# Exploring a minibinder against a 2EXR domain protein

The target, from a 2EXR domain-containing protein of Pleosporales: MTVEPRTVNAELTHQTPTDREYYLISSTLVPAVLQACREAQNHGLYQKAFSELAVHGHGAQYVWVDFATDTIDIGESMFDSFKPVASSIQHLRFAREMQAEWFYHTEVEDVKYFVNAKEIWVVPLDGLFSCVGATEEHYWPCGDESVFFIDPDNRERVFRGPDGEDEIDTMYGPKEGMSR

The starting 68-residue binder: MTIEEEKKELIEKFNYLKKLVKDDKDKITKEDIFYFFKSAFKEFPPELIDLMKEEYKKIIELFEEKNK

This is the structural model for those sequences.
Amino acid sequence: MTVEPRTVNAELTHQTPTDREYYLISSTLVPAVLQACREAQNHGLYQKAFSELAVHGHGAQYVWVDFATDTIDIGESMFDSFKPVASSIQHLRFAREMQAEWFYHTEVEDVKYFVNAKEIWVVPLDGLFSCVGATEEHYWPCGDESVFFIDPDNRERVFRGPDGEDEIDTMYGPKEGMSR
Amino acid sequence: MTIEEEKKELIEKFNYLKKLVKDDKDKITKEDIFYFFKSAFKEFPPELIDLMKEEYKKIIELFEEKNK
């Protein structure tokens, strides 16, 4: 059976700016194969996940996930809030200002919670050049070669690991002796 | 403002936050602490980063101890 890899959104949010209770949401549609399986036969490729993060009566109570193939996009949600379920995530995606002092010096250390991550996909909200040096500067549980940087202005453009950083640096870094 | 003036202001904010963690733990969340430091890293000069990082660790440890 061929299961297409997909990105599953799973974020923690609050109802209003003054409401400090965070609850699970997902903008990802239920996979079509699950609808067919419910009508005929379920193969059990997808599971209900993240119920540990749910708040009864608010938002989603779980998200359908195939951890082996799905990339879990937590957006800007705090890494620490995902700590109870971090070991289940094999393909992580998040969005950050990579050079923001809070992320660079402190928050990024929480990426260590994703001990079983095979891939980590980063959307640099402060621009693609902010990723130069990231694999050397920070600890990535998936290993440096499995860190991917997504161009925030063109999500189809992806750069992989240290070689990807060198490519980014070449495209956007200071240039000597070059003519435009 | 000078670095010393910024440092004094920051330390006053740390002391206030520690008081909330110790005395009003039912009114403060770990997310409030994260947001406080995220904002402080933006507001205060880079020379104070090590101070902020050290204090963050202490306050999170205090919070986790009080909520066991």

The site centres on the target's Trp102, in a helical stretch with Glu101, His105, Thr106 and Glu109. It extends to Asp80, Ser81 and the loop residues Arg20, Tyr22 and Met78. The binder meets it mainly with helices 2 and 3.

All structures and effects described here are inferred from computational predictions, not measured. Each step makes substitutions in the binder and is compared with the baseline, the best design so far.

## 1. Positions 34 and 37

In helix 2, Phe34 and Phe37 both touch target Trp102, and Phe34 also meets Met78 and Asp80. Gain, loss or no change from leucine in place of both?

A large predicted loss, with no reliable binding pose. Leucine is hydrophobic but lacks a flat ring, which may matter at either position.

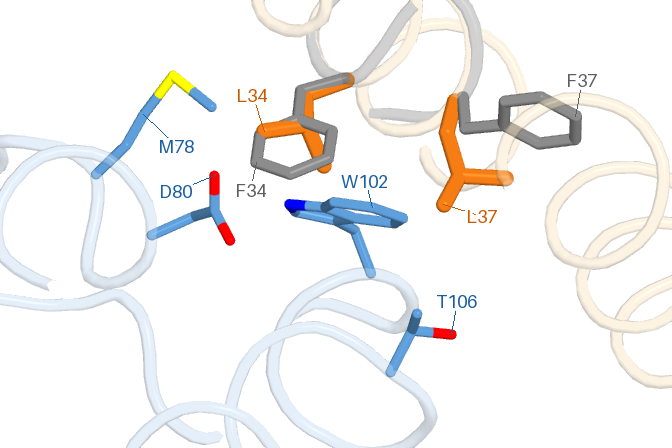
Leucines in place of Phe34 and Phe37, overlaid on the earlier pose, with old side chains gray, new ones orange, and target Met78, Asp80, Trp102 and Thr106 blue. In every panel, a dashed line is a polar contact in that particular model; the text counts only contacts that most of the models share.

## 2. Positions 30 and 56

Lys30 in helix 2 forms a salt bridge with target Asp80, while Tyr56 in helix 3 rests on target Trp102 and Thr106. Does leucine in place of both disrupt association?

Yes, predicted association is severely disrupted, and the binder's placement becomes uncertain. Losing the charge, the ring or both could be responsible.

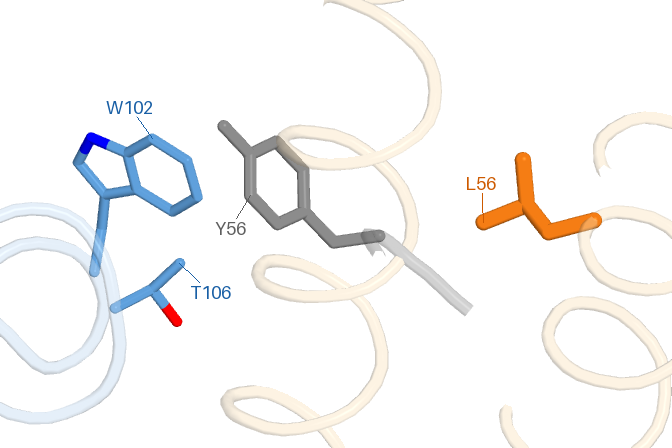
Leucine in place of Tyr56, overlaid on the earlier pose beside target Trp102 and Thr106.

## 3. Positions 34 and 38

Phe34 and Lys38 both lie against target Trp102. Does histidine in place of Phe34, with glutamate in place of Lys38, leave affinity intact?

No, predicted affinity drops sharply, leaving no dependable pose. A more polar ring and a new negative charge may each suit this hydrophobic, acid-rimmed patch poorly.

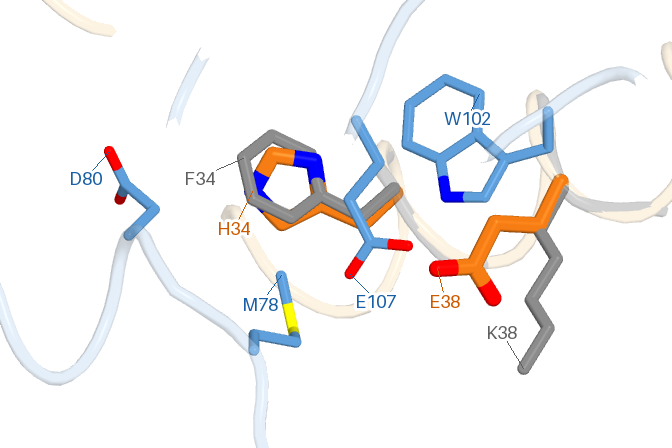
His34 and Glu38 substitutions, overlaid on the earlier pose near target Met78, Asp80, Trp102 and Glu107.

## 4. Positions 32 and 49

Asp32 in helix 2 pairs with target Arg20, and Ile49 in helix 3 touches target Glu101 and His105. Would glutamate in place of Asp32 and phenylalanine in place of Ile49 hurt binding?

No, they should help, and both enter the baseline. Glu32 keeps the salt bridge and also packs against Arg20, while Phe49 keeps the same partners. Binder Asp26 and Glu64 gain salt bridges to target Arg20 and Lys83, respectively. Glutamate's longer reach may contribute, but neither substitution is tested alone.

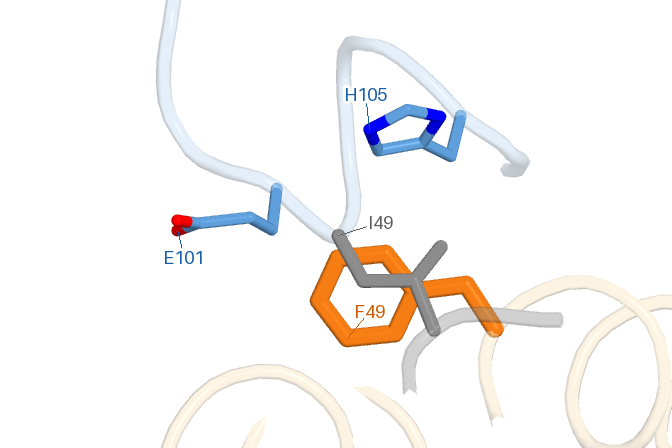
Phenylalanine in place of Ile49, beside target Glu101 and His105.

## 5. Positions 30 and 49

Lys30 touches target Met78 and pairs with Asp80, while Phe49 lies on target Glu101 and His105. Would arginine in place of Lys30 and histidine in place of Phe49 be preferred?

No, the baseline is predicted to bind far better, and the variant cannot be placed confidently. Arginine preserves the charge, so its shape or histidine's polarity may be the problem.

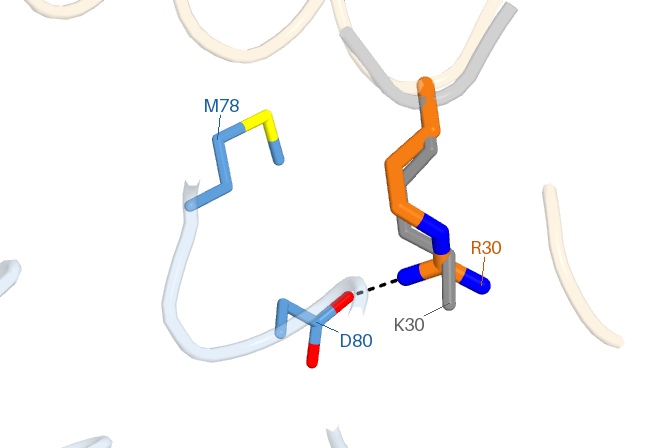
Arginine in place of Lys30, beside target Met78 and Asp80.

## 6. Positions 32 and 49

Glu32 pairs with target Arg20, and Phe49 contacts target Glu101 and His105. With leucine in place of Glu32 and glutamate in place of Phe49, does the binder retain less affinity?

Yes, far less in the prediction, and no clear pose emerges. One substitution removes Arg20's acidic partner and the other puts an acid near Glu101, so either could hurt.

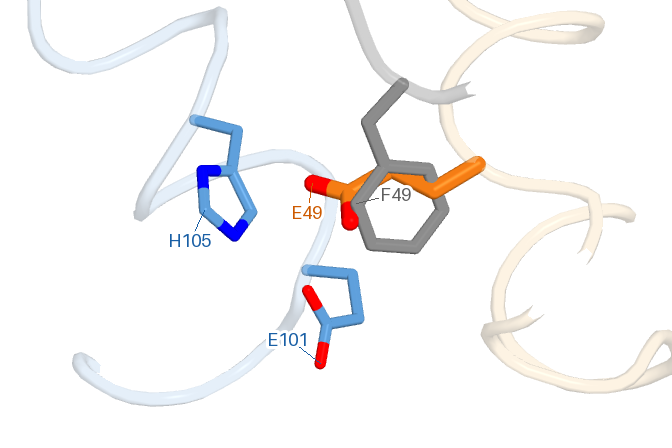
Glutamate in place of Phe49, beside target Glu101 and His105.

## 7. Positions 31 and 37

Glu31 in helix 2 touches target Tyr22 and hydrogen-bonds to Ser81, while Phe37 meets target Trp102. Gain, loss or no change from aspartate in place of Glu31 and tyrosine in place of Phe37?

A large computed loss, without a trustworthy pose. Both look conservative, but the shorter acid may fall short and the added hydroxyl may fit badly.

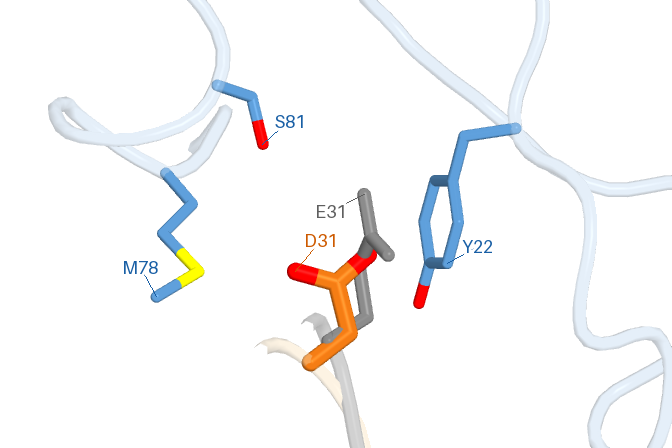
Aspartate in place of Glu31, near target Tyr22, Met78 and Ser81.

## 8. Position 56

Tyr56 rests on target Trp102 and Thr106. Does isoleucine in place of Tyr56 disrupt association?

Yes, modelled association suffers badly, and the pose is uncertain. A short, branched side chain probably cannot cover the same surface as the ring, which also fits the leucine result in step 2.

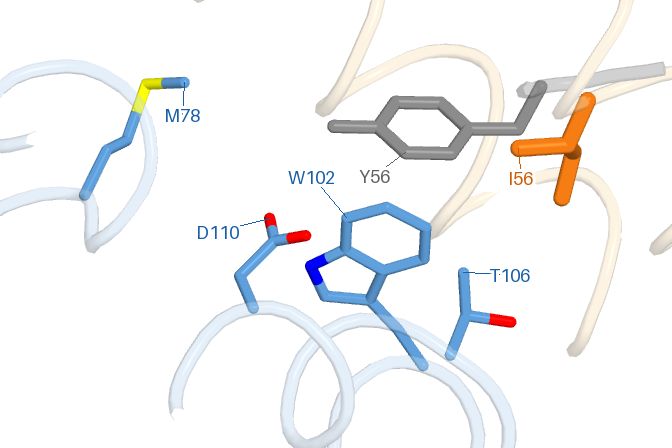
Isoleucine in place of Tyr56, near target Met78, Trp102, Thr106 and Asp110.

## 9. Position 32

Glu32 lies against target Arg20 in a salt bridge. Does asparagine in place of Glu32 leave affinity intact?

No, predicted affinity drops. Asn32 only grazes Arg20, and binder Asp26 loses its bridge to that arginine too. A shorter, neutral amide is probably a poorer partner for the positive charge.

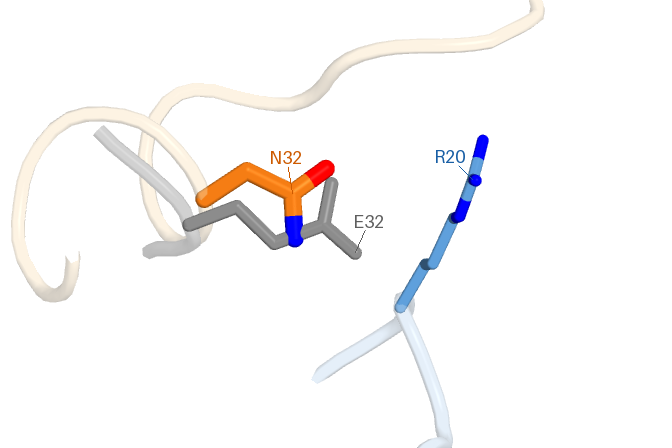
Asparagine in place of Glu32, beside target Arg20.

## 10. Positions 56 and 64

Tyr56 contacts target Trp102 and Thr106. Further along helix 3, Glu64 pairs with target Lys83 but sits near the like-charged Asp80. Would aspartate in place of Tyr56 and lysine in place of Glu64 hurt binding?

Yes, they are predicted to hurt greatly, with no convincing pose. Given step 8, losing the ring may be enough, and the lysine's own effect is unknown.

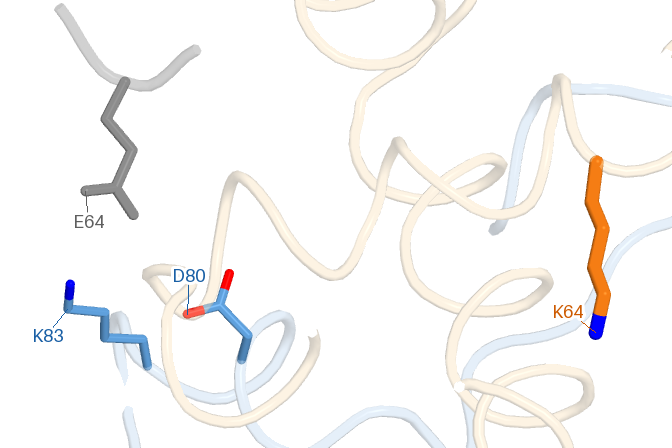
Lysine in place of Glu64, overlaid on the earlier pose near target Asp80 and Lys83.

## 11. Position 28

Ile28, in a loop, just brushes target Arg20. Would tryptophan in place of Ile28 be preferred over the baseline?

No, they are expected to bind about equally, so Ile28 stays. Trp28 also makes little contact. Binder Asp26's bridge to Arg20 and binder Glu31's hydrogen bond to target Ser81 both disappear, suggesting that neither is essential.

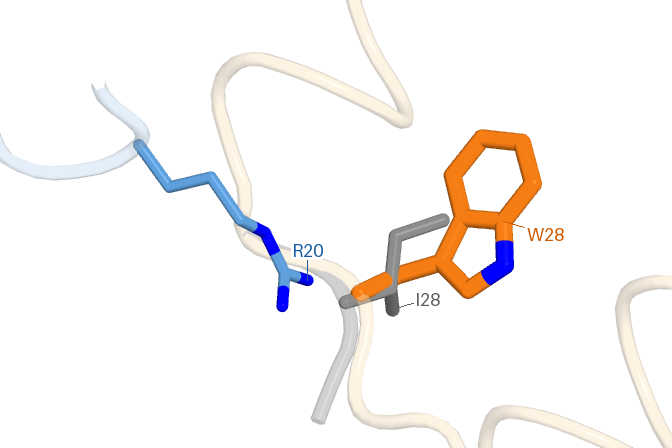
Tryptophan in place of Ile28, near target Arg20.

## 12. Position 31

Glu31 touches target Tyr22 and hydrogen-bonds to Ser81. With valine in place of Glu31, does the binder retain less affinity?

Yes, it is predicted to retain less. Val31 touches target Tyr22 and Met78 but offers no side-chain hydrogen bond. Its short reach and weaker preference for helices may be the cost.

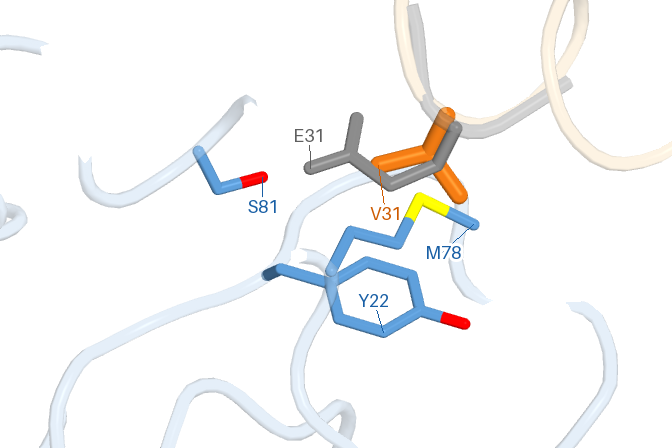
Valine in place of Glu31, near target Tyr22, Met78 and Ser81.

## 13. Position 34

Phe34 now sits against target Met78, Trp102 and Glu107. Gain, loss or no change from aspartate in place of Phe34?

A large predicted loss, and the binder has no well-defined placement. Aspartate likely gives up hydrophobic packing while bringing negative charge close to the target's acids.

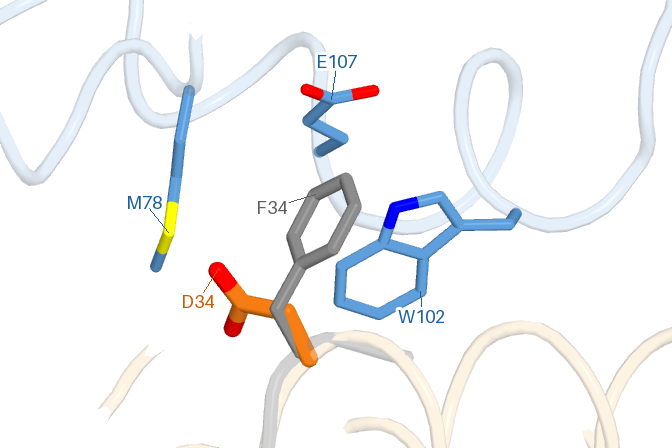
Aspartate in place of Phe34, overlaid on the earlier pose near target Met78, Trp102 and Glu107.

## 14. Position 31

Glu31 reaches both Tyr22 and Ser81 on the target. Does aspartate in place of Glu31, this time alone, disrupt association?

Yes, computed association weakens. Asp31 keeps only the Tyr22 contact and, like valine, may be too short or less suited to a helix. The larger loss in step 7 suggests that Tyr37 adds harm there.

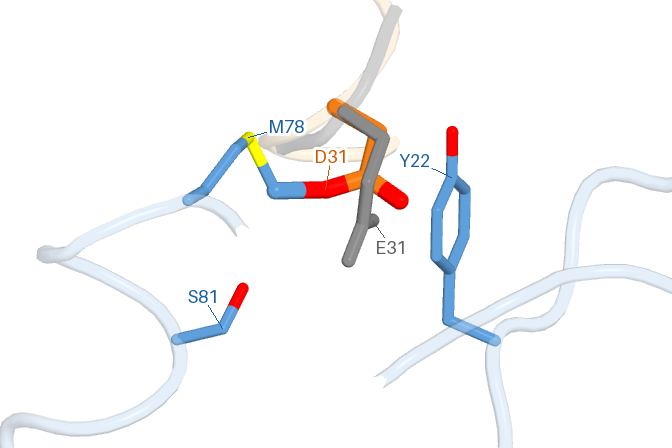
Aspartate in place of Glu31, beside target Tyr22, Met78 and Ser81.

## 15. Position 39

Ser39 in helix 2 makes no consistent contact with the target. Does aspartate in place of Ser39 leave affinity unchanged?

No, predicted affinity actually increases, and Asp39 joins the baseline. It has no regular target partner either, and binder Glu31 loses its hydrogen bond to target Ser81. The contacts do not explain this gain.

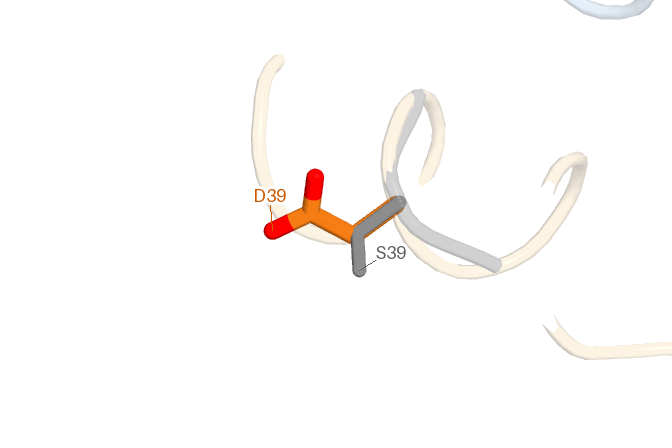
Aspartate in place of Ser39, with no target residue close enough to draw.

## 16. Positions 32 and 53

Glu32 pairs with target Arg20. Lys53 in helix 3 hydrogen-bonds to the target's His105 backbone, touches Thr106 and forms a salt bridge with Glu109. Would aspartate in place of Glu32 and tyrosine in place of Lys53 hurt binding?

Yes, the predicted damage is large. Asp32 still pairs with Arg20, but Tyr53 turns to target Glu101 and His105, hydrogen-bonding to the former. Binder Phe49 loses contact with His105, and binder Lys57 loses a bridge to Glu109. Removing Lys53 seems the likelier cause, though it is not isolated.

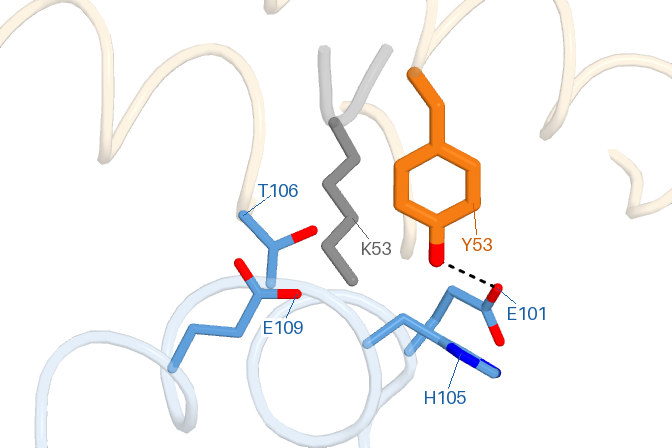
Tyrosine in place of Lys53, near target Glu101, His105, Thr106 and Glu109.

## 17. Positions 41 and 49

Phe41 in helix 2 touches target Glu101, Trp102 and Thr106, while Phe49 meets target Glu101 and His105. Would tyrosine in place of Phe41 and isoleucine in place of Phe49 be preferred?

Yes, this variant is predicted to bind better and becomes the baseline. Both positions keep their partners, and Tyr41 adds a hydrogen bond to Thr106. Binder Phe34, Lys57 and Glu64 lose contacts with target Glu107, Glu109 and Lys83, respectively. The new bond may explain the gain, but so may the return to isoleucine.

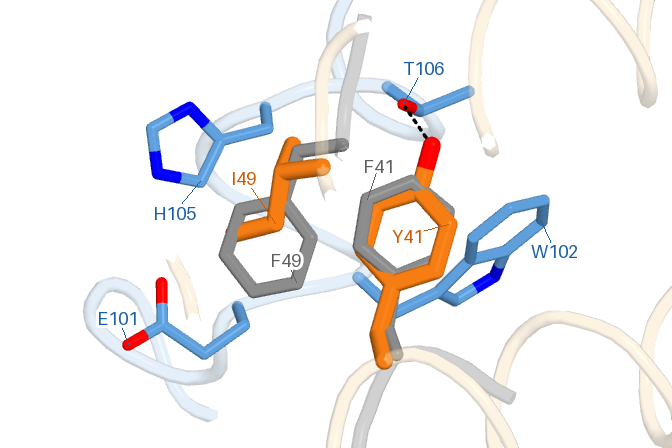
Tyr41 and Ile49 substitutions, beside target Glu101, Trp102, His105 and Thr106.

## What does this target want from a binder?

The best design overall comes from step 17: MTIEEEKKELIEKFNYLKKLVKDDKDKITKEEIFYFFKDAYKEFPPELIDLMKEEYKKIIELFEEKNK

It differs from the start by Glu32, Asp39 and Tyr41, and is predicted to bind far better, with a confidently modelled interface.

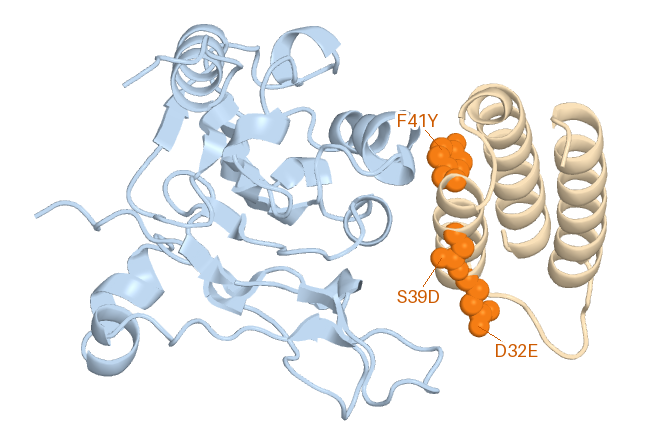
The final complex, with the target pale blue, the binder pale orange and side chains that differ from the start as orange spheres.

The predictions favor aromatic rings around target Trp102. Single substitutions support binder Phe34 and Tyr56, while the evidence for Phe37, and for Tyr41 with its bond to target Thr106, comes from paired changes.

Around that core, they favor long, charged side chains: binder Glu31 against target Tyr22, and Glu32 opposite target Arg20. Binder Lys30 and Lys53, facing target Asp80 and Glu109, also appear worth keeping, though neither is changed alone. Binder position 49 accommodates hydrophobic isoleucine or phenylalanine, and Asp39 is favored for reasons the contacts do not reveal.

The predictions argue against trading the core rings for smaller or charged side chains, shortening Glu31, or removing the negative charge at position 32.